# Reading a nanobody interface on a universal stress protein

On one helix of this target sits an aspartate that three different side chains of the starting binder reach for at once. An acidic residue at the centre of a site asks a clear question of any binder: what should face the charge, and what should fill the space around it?

The target is a universal stress protein from *Lentibacillus*, a member of a widespread family linked to survival under stress. The binder is a nanobody of 115 residues. Every structure and every verdict on binding below was computed from a modelled interface, not measured.

Target sequence: MFCEKMVFAYDGSDVAKKALEKTVAIAKTNASIQIDVLFASELPQTPYVIEDVFEDMQQSMHEHGDAILTETKEKLSSLPNHIDYYAVEGRAPQTILQHAADQACDLIVIGNRGLTGIKEFLGSVSHYVVHHSQVPVLVVR

Starting nanobody: EVQLVESGGGLVQTGDSLRLSCAASGSPLSDLDVAWFRQAPGKQRELVARVKVGGIRWYADFAKVRFTISRDTAKQTVYLQMSSLRPEDTAVYYCAVSKGKKSYWGQGTQVTVSS

Computed backbone of the complex, before any changes:
């Protein structure tokens, strides 16, 4: 078995869609593999003074995350694997690492956020996750 | 037109569990997004958990492992199961529901976690 339980962090980007394809490929190797799909996004820290703007921003983030996760559920609906979907208000790299620990995931799957031809570097999320993970991390380009 | 009444708050100790209930009337829960928010004195109101009509669950990072939102549409009740409570969870907890942009709020129930 390639892994027992993986967490796939998805933000809807083109790179994340490639990571989703690899997640599907891994899932097809064994129906016993469990998958957590995680969307994590944070709101800016705001003073307590601008309540209406904060609520609008929170609703927009939720609508975006809902659309991403609903689309993902449709794409994964044919898999026999056990799949859970999480949306979390939080900083993406810390949320991903905490999720893997809390849910006993033994694999993290994420997209590579930005290799450029002039200077190649991991995106900030993938860089942090790779540096701090206690489990294997699959970074998909 | 939606009425919400929270219950189940109280004083508990660090490490305890507590279940909050929210009775809804005026609209079927199956048609509504449901949520729990909390507000400590002098702090912004913050999301604890939300369930959308389509079944997607949102959790604040602090709540993801320790708290579970649920609803029983037959009883028209929203629940928040809280476990491993900590002093920083001390706040007034509000039940909220929404349809589109319109939101309805309960009066709140106090949860106090002593060390």
């Amino acid at each position: 078995m390639f892994c027992e339980k993986m967490v796939f962090a998805y933000d809807g980007s083109d790179v994340a869609k490639k990571a989703l394809e690899k997640t599907v490929a891994i899932a097809k190797t064994n129906a016993s593999i469990q998958i957590d799909v995680l969307f994590a996004s944070e709101l800016p820290q705001t003073p307590y003074v601008i309540e209406d703007v904060f609520e609008d921003m929170q609703q927009s983030m939720h609508e975006h995350g809902d659309a991403i996760l609903t689309e993902t559920k449709e794409k994964l609906s044919s898999l026999p694997n056990h799949i859970d979907y999480y949306a979390v208000e939080g900083r993406a790299p810390q949320t991903i690492l905490q999720h893997a620990a809390d849910q006993a995931c033994d694999l993290i799957v994420i997209g590579n956020r930005g290799l450029t031809g002039i200077k190649e570097f991991l995106g900030s999320v993938s860089h942090y996750v790779v540096h701090h993970s206690q489990v294997p991390v699959l970074v998909v380009r | 037109e939606v009425q919400l009444v929270e219950s189940g708050g109280g004083l508990v100790q660090t490490g305890d569990s507590l279940r909050l209930s929210c009775a809804a009337s005026g609209s079927p829960l199956s048609d509504l997004d449901v949520a729990w928010f909390r507000q400590a004195p002098g702090k912004q109101r913050e999301l604890v958990a939300r369930v959308k009509v389509g079944g997607i669950r949102w959790y604040a990072d602090f709540a993801k492992v320790r708290f579970t939102i649920s609803r029983d549409t037959a009883k028209q009740t929203v629940y928040l199961q809280m476990s491993s409570l900590r002093p920083e969870d001390t706040a007034v907890y509000y039940c909220a529901v929404s349809k589109g942009k319109k939101s309805y709020w309960g009066q709140g129930t106090q949860v106090t976690v002593s060390s």

Residues are numbered sequentially along each chain. The aspartate is the target's D66. In the starting model, the binder's K52 formed a salt bridge with it, W58 hydrogen-bonded to it, and I56 packed against it. All three belong to CDR2, the loop that carries most of this interface. Beside it, the binder's framework residues R45 and K64 formed salt bridges with acidic target residues, and Y59 paired backbone to backbone with a target strand.

Each design below changed the best one so far, called the incumbent.

## 1. K52R + W58I

This design made two substitutions in CDR2. K52 held its salt bridge with the target's D66. W58 lay in a pocket formed by the target's F39, M61, H62, G65, A87, V88 and E89, and also hydrogen-bonded to D66.

Together, K52R + W58I were predicted to weaken binding to the target by a large margin, so the starting design stayed the incumbent. The model gave no reliable placement, leaving no new contacts to read. Isoleucine is smaller than tryptophan and cannot hydrogen-bond through its side chain, which may have mattered, but this pair alone cannot say which substitution was responsible.

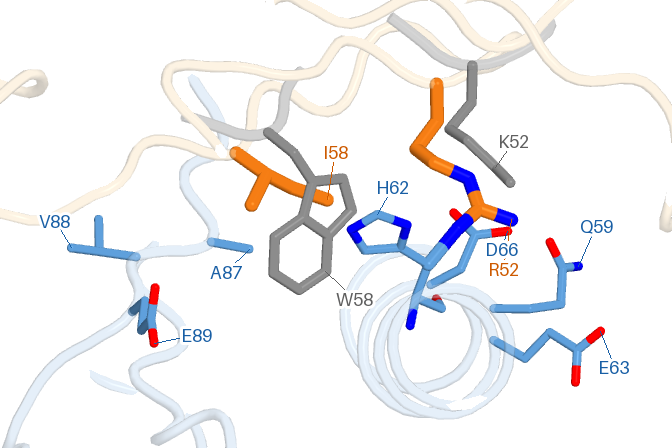
K52R and W58I in close-up, with the old side chains in gray, the new ones in orange and target residues including H62, E63, D66 and A87 in blue. Throughout, dashed lines are the polar contacts of just the one model drawn; the discussion ignores those that don't recur across predictions.

## 2. W58Y

Here W58 was replaced on its own, with K52 back in place. Tyrosine keeps an aromatic ring and a polar group, but it is smaller than the tryptophan that filled the pocket around the target's H62, G65 and A87.

The W58Y design looked like a much worse binder than the incumbent, by prediction, and was not carried forward. Its pose was again unreliable. The lost size is a possible reason, though no contacts are available to confirm it.

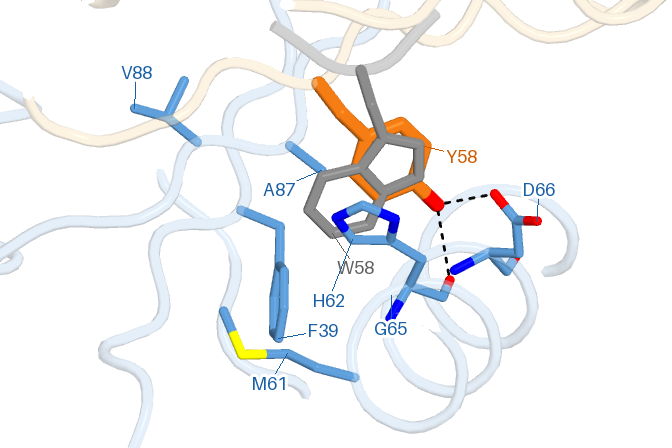
W58Y in close-up, with the target's F39, M61, H62, G65, D66, A87 and V88.

## 3. W58V

The same tryptophan was exchanged for valine, a small, branched, purely hydrophobic side chain. At stake were the same broad packing and the hydrogen bond to the target's D66.

What W58V was predicted to do to binding was weaken it, and heavily. The incumbent stayed. No dependable pose emerged, but valine can neither fill the space of a tryptophan nor hydrogen-bond through its side chain, so a loss on both counts is a fair inference.

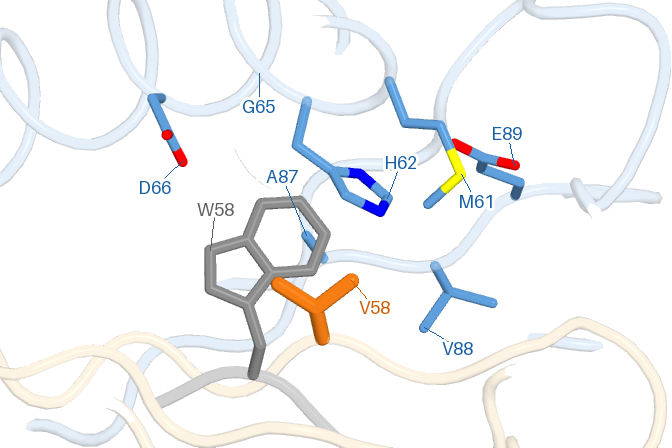
W58V in close-up, with the target's M61, H62, G65, D66, A87, V88 and E89.

## 4. V34A + W58Y

This design paired W58Y with a substitution in CDR1. V34 had no steady contact with the target, so V34A trimmed a side chain away from the interface, while W58Y altered the pocket residue.

Regarding the target, the V34A + W58Y design was predicted to be a far worse binder than the incumbent, which remained in place. The model could not place it with confidence. W58Y alone had fared just as poorly in this background, so V34A evidently offered no rescue; whether it did harm of its own cannot be told.

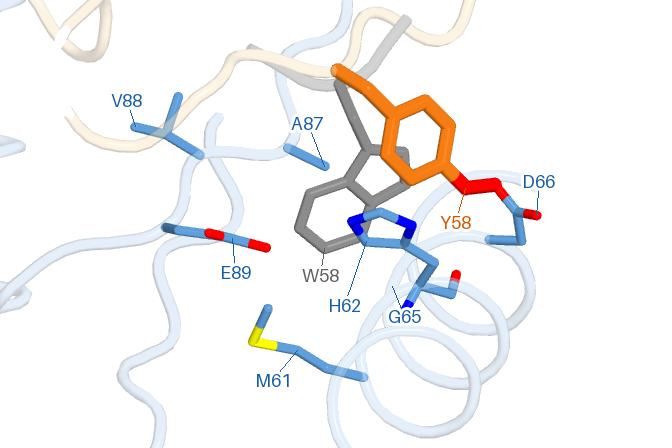
The W58Y substitution of the paired design in close-up, with the target's M61, H62, G65, D66, A87, V88 and E89.

## 5. K52R

Now K52R was tried alone, with W58 intact. Lysine and arginine are both positively charged, but arginine is larger and spreads its charge over a broader group. The lysine's one listed contact was its salt bridge with the target's D66.

For this binder, K52R was predicted to help binding, and it became the new incumbent. R52 formed salt bridges with both E63 and D66 of the target and packed against both. Arginine's broader charged group probably let it serve two acidic neighbours. The result also shifts suspicion for the first design's failure onto W58I.

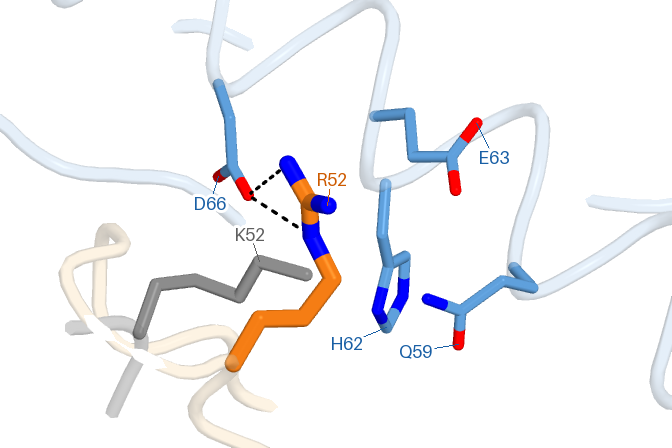
K52R in close-up, with the target's Q59, H62, E63 and D66.

## 6. R50A

R50 sits at the start of CDR2. In the incumbent it hydrogen-bonded to the target's Q58 and packed against H62. Alanine removes nearly all of that side chain, along with its charge.

R50A was predicted to weaken binding to the target severely, and the incumbent stayed. No trustworthy pose was produced. Alanine is too short and nonpolar to replace the arginine's hydrogen bond, which is the likeliest explanation.

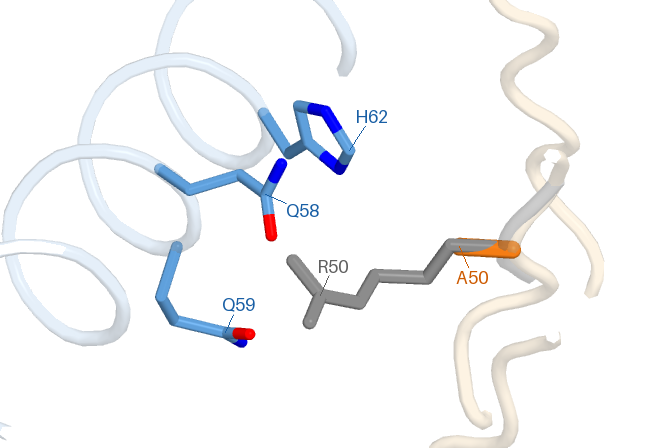
R50A laid onto the earlier design's pose, with the target's Q58, Q59 and H62.

## 7. Y59K

Y59 met the target through its backbone, which hydrogen-bonded with the backbones of A87 and E89 on a strand. Lysine could in principle keep that pairing, while replacing an aromatic ring with a flexible, charged chain.

The Y59K design looked like a far worse binder than the incumbent, by prediction, and was dropped. It had no reliable pose. Since the known contacts came from the backbone, they do not explain why the side chain mattered so much.

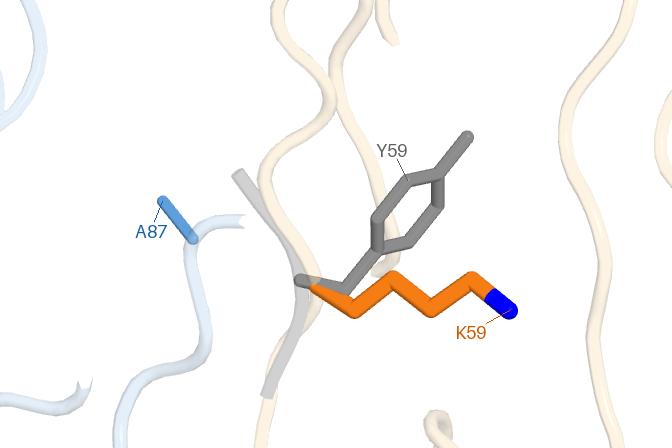
Y59K in close-up, with the target's A87.

## 8. I56F + Y59W

Two CDR2 residues changed together. I56 packed against the target's D66 and L69, and Y59 held the backbone pairing with A87 and E89. Both substitutions brought in larger aromatic rings.

What I56F + Y59W were predicted to do to binding was strengthen it, and by a large margin. The pair became the incumbent. F56 still packed against D66 and L69 but now also reached T70 and Y85, and its backbone hydrogen-bonded to D66. W59 kept the strand pairing. The wider aromatic contact at position 56 is a plausible source of the gain, but the two substitutions were never separated, so neither can claim it.

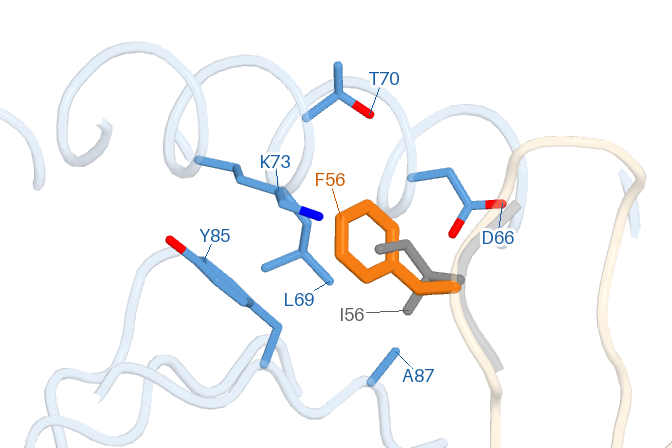
I56F in close-up, with the target's D66, L69, T70, K73, Y85 and A87.

## 9. F56N

This substitution swapped the new phenylalanine for asparagine, which is small and polar. F56 was packing against the target's D66, L69, T70 and Y85.

Regarding the target, the F56N design was predicted to be a worse binder than the incumbent, which stayed. N56 gained hydrogen bonds to D66 and K73 but packed only against D66. The new polar contacts apparently did not repay the lost packing.

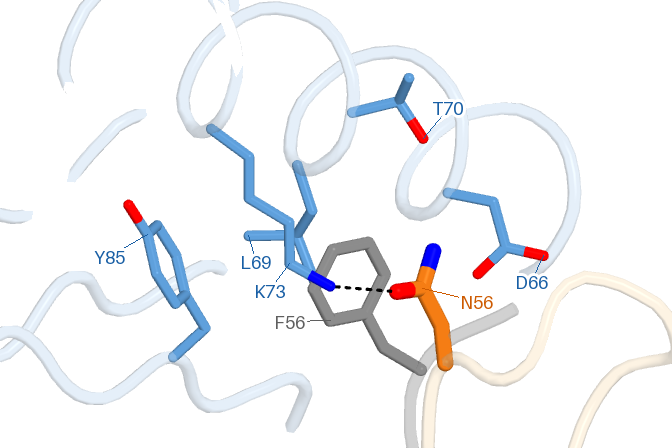
F56N in close-up, with the target's D66, L69, T70, K73 and Y85.

## 10. R57T

R57 also lies in CDR2, but it made only slight contact with the target's A87. Threonine is smaller and carries no charge.

For this binder, R57T was predicted to help binding, and it was carried forward as the incumbent. T57 touched A87 as lightly as before. The differences lay elsewhere: the binder's D61 gained a hydrogen bond to the target's T95, and K64 gained a salt bridge with D102 while losing its contacts with H99. Any benefit therefore looks indirect, and the contacts do not show how it arose.

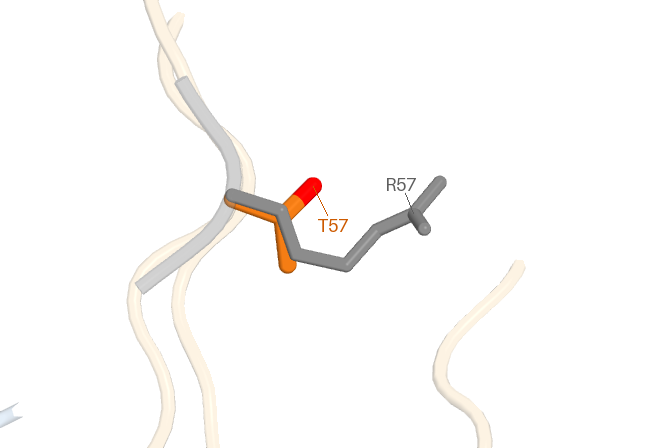
R57T in close-up, with no target residue near enough to be drawn.

## 11. R50Q

Position 50 was revisited with glutamine, which is polar like arginine but shorter and uncharged. In the incumbent, R50 hydrogen-bonded to the target's Q58 and H62 and packed against H62.

R50Q was predicted to weaken binding to the target greatly, so the incumbent stayed. There was no dependable pose. Polarity alone was evidently not enough here; arginine's extra length, its charge or both may be needed.

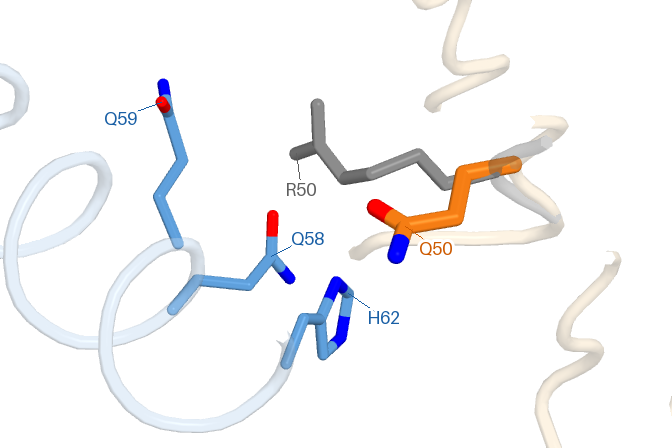
R50Q laid onto the earlier design's pose, with the target's Q58, Q59 and H62.

## 12. W58Y

The tyrosine substitution was now tested in a changed CDR2, with R52, F56, T57 and W59 around it. W58 was packing against the target's F39, H62, G65, A87 and V88 and hydrogen-bonding to D66.

The W58Y design looked like neither a better nor a worse binder than the incumbent, by prediction, and the incumbent was kept. Y58 retained most of the packing and the D66 hydrogen bond, and added hydrogen bonds to the backbones of H62 and D66. Against that, the binder's D61 lost its backbone pairing with E89. These gains and losses may have cancelled out. The surroundings seem to decide whether tyrosine is tolerated.

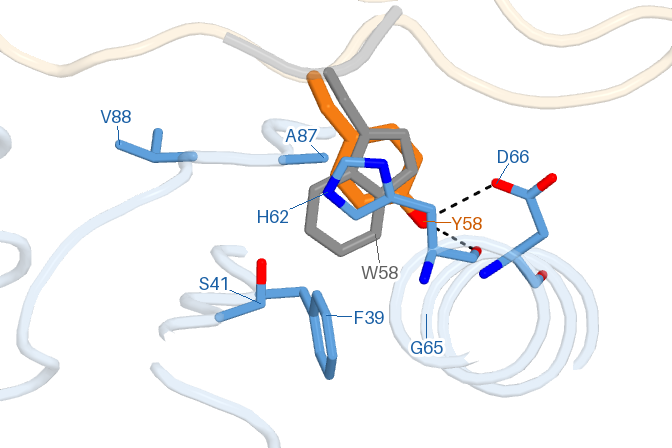
W58Y in close-up, with the target's F39, S41, H62, G65, D66, A87 and V88.

## 13. T57S

Serine differs from threonine by a single missing methyl group. T57 only grazed the target's A87.

What T57S was predicted to do to binding was weaken it, and the incumbent stayed. S57 made the same faint contact. Elsewhere, the binder's D61 lost its hydrogen bond to the target's T95, while K64 regained one to H99. The direct contacts do not explain the loss.

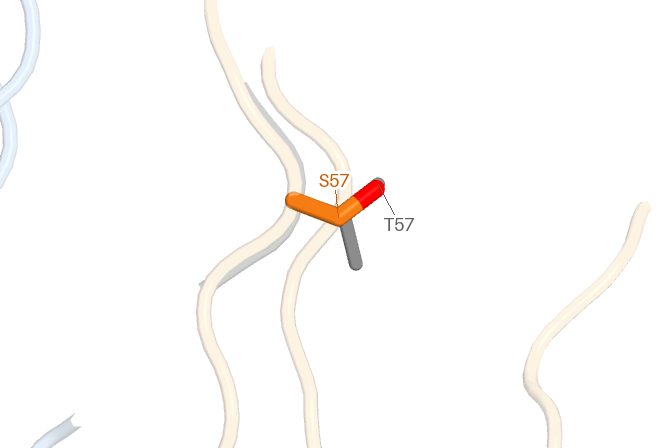
T57S in close-up, with no target residue near enough to be drawn.

## 14. F56D

This substitution put an aspartate where F56 packed against the target's D66, L69, T70 and Y85.

Regarding the target, the F56D design was predicted to be a far worse binder than the incumbent, which was retained. The pose was not reliable. A negative charge beside D66 would be expected to repel it, and the aromatic packing would be lost too.

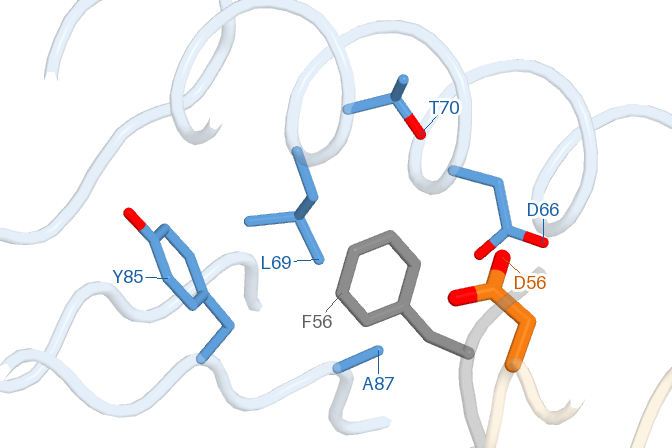
F56D laid onto the earlier design's pose, with the target's D66, L69, T70, Y85 and A87.

## 15. W58F

Phenylalanine keeps an aromatic ring at position 58 but has no polar group in its side chain. The incumbent's W58 both packed in the pocket and hydrogen-bonded to the target's D66.

For this binder, W58F was predicted to hinder binding, and the incumbent stayed. F58 still packed against F39, H62, G65 and A87, and against D66 as well, but the hydrogen bond to D66 was gone. That lost polar contact is the likely cost.

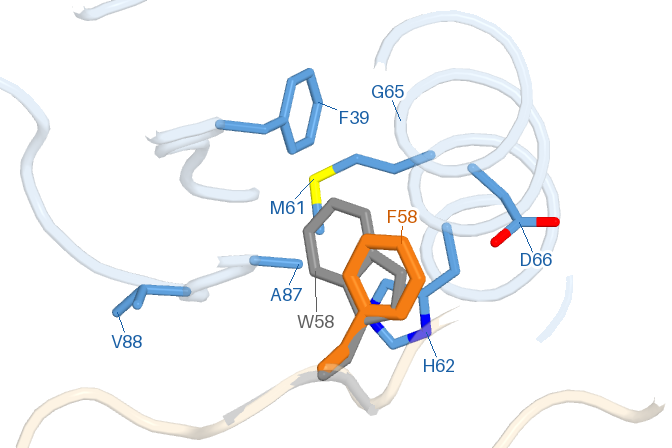
W58F in close-up, with the target's F39, M61, H62, G65, D66, A87 and V88.

## 16. F56Y + T57S

Two neighbours changed together. F56Y added a hydroxyl group to the ring packed against the target's D66, L69, T70 and Y85, and T57S removed a methyl group from a residue that only brushed A87.

Together, F56Y + T57S were predicted to weaken binding to the target, and neither was carried forward. Y56 kept all of the ring's packing and gained hydrogen bonds to the backbones of L69 and T70, but D61 lost its hydrogen bond to T95. T57S alone had brought a loss as well, so F56Y cannot be blamed or cleared.

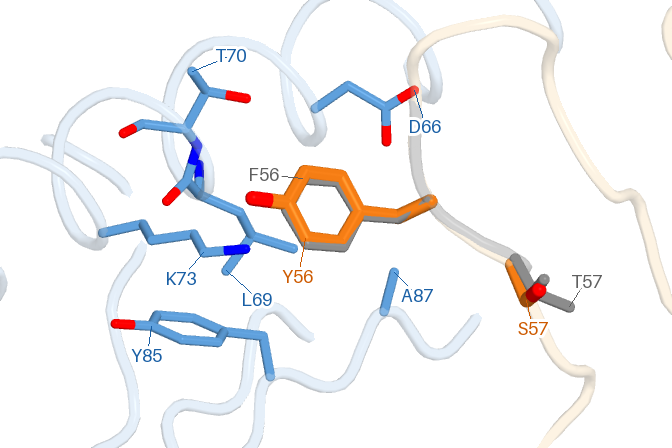
F56Y and T57S in close-up, with the target's D66, L69, T70, K73, Y85 and A87.

## 17. F56L

Leucine is hydrophobic like phenylalanine but lacks the flat aromatic ring. It took the place of F56, with its packing against the target's D66, L69, T70 and Y85.

The F56L design looked like a far worse binder than the incumbent, by prediction, and the incumbent stayed. L56 kept the backbone hydrogen bond to D66 but packed only against L69 and A87, and the binder's R45 lost its salt bridge with E55. Hydrophobicity without the ring seems to have covered too little of the surface.

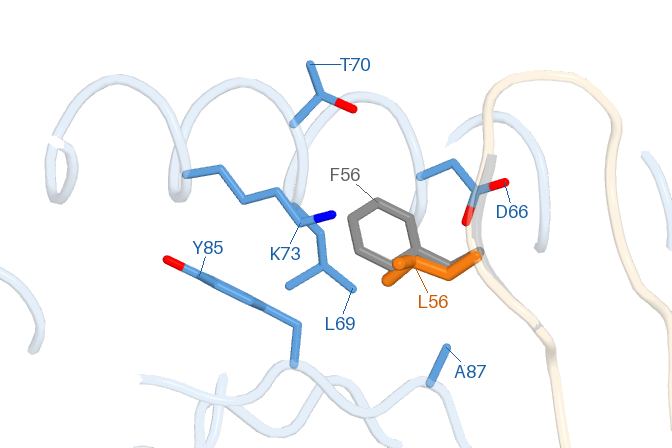
F56L in close-up, with the target's D66, L69, T70, K73, Y85 and A87.

## 18. G55P

G55, in the same loop, made only faint contact with the target's D66. Glycine is the most flexible residue, and proline is among the most rigid.

What G55P was predicted to do to binding was weaken it drastically, so the incumbent stayed. P55 made no steady contact. The backbone hydrogen bond from F56 to D66 disappeared, as did R52's packing against D66 and D61's hydrogen bond to T95. Proline's rigidity probably disturbed the loop that positions these neighbours.

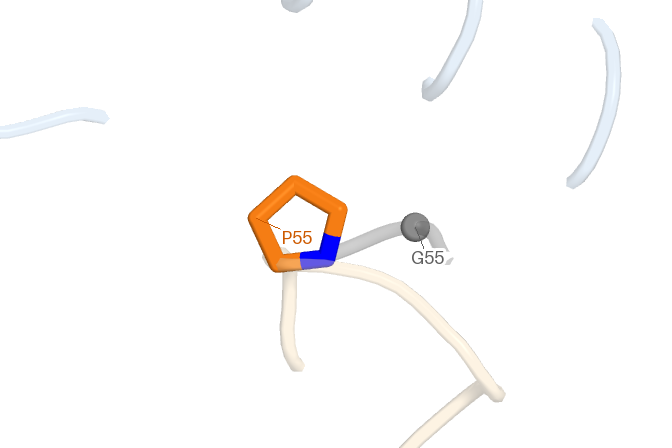
G55P in close-up, with the old binder laid onto the new pose and no target residue near enough to be drawn.

## The final design

The best design overall was the one reached with R57T. It carries K52R, I56F, R57T and Y59W, and is predicted to bind far better than the starting nanobody.

Final nanobody: EVQLVESGGGLVQTGDSLRLSCAASGSPLSDLDVAWFRQAPGKQRELVARVRVGGFTWWADFAKVRFTISRDTAKQTVYLQMSSLRPEDTAVYYCAVSKGKKSYWGQGTQVTVSS

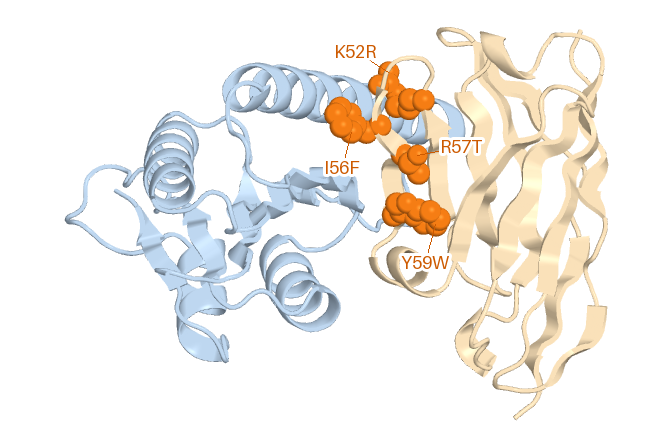
The whole final complex, with the target in pale blue, the binder in pale orange and the side chains that differ from the start as orange spheres.

## What this target wants from a binder

The predictions favor a positively charged, aromatic CDR2 set against an acidic helix and the strand beside it. At position 52, arginine is preferred to lysine, facing D66 and its neighbour E63. At position 50, arginine is worth keeping, since both alanine and glutamine were predicted to be far worse.

Position 56 favors a phenylalanine lying across D66, L69, T70 and Y85. Asparagine, leucine and especially a negatively charged aspartate are best avoided there, while tyrosine remains unresolved because it was tried only alongside T57S. Position 58 favors an aromatic side chain that can also hydrogen-bond to D66. Tryptophan served throughout; tyrosine matched it only in the improved loop, and phenylalanine and valine fell short. Isoleucine probably does too, though it was tested only with K52R.

Position 59 needs its backbone pairing with A87 and E89. Tryptophan is compatible with that and lysine looks poor, but tryptophan's own contribution was never separated from that of F56. Threonine is favored at position 57 over arginine and serine, for reasons the contacts leave open, and glycine at position 55 should not give way to proline.

Around this loop, the binder's R45 and K64 face acidic target residues. They were never varied, but their salt bridges make them sensible to keep.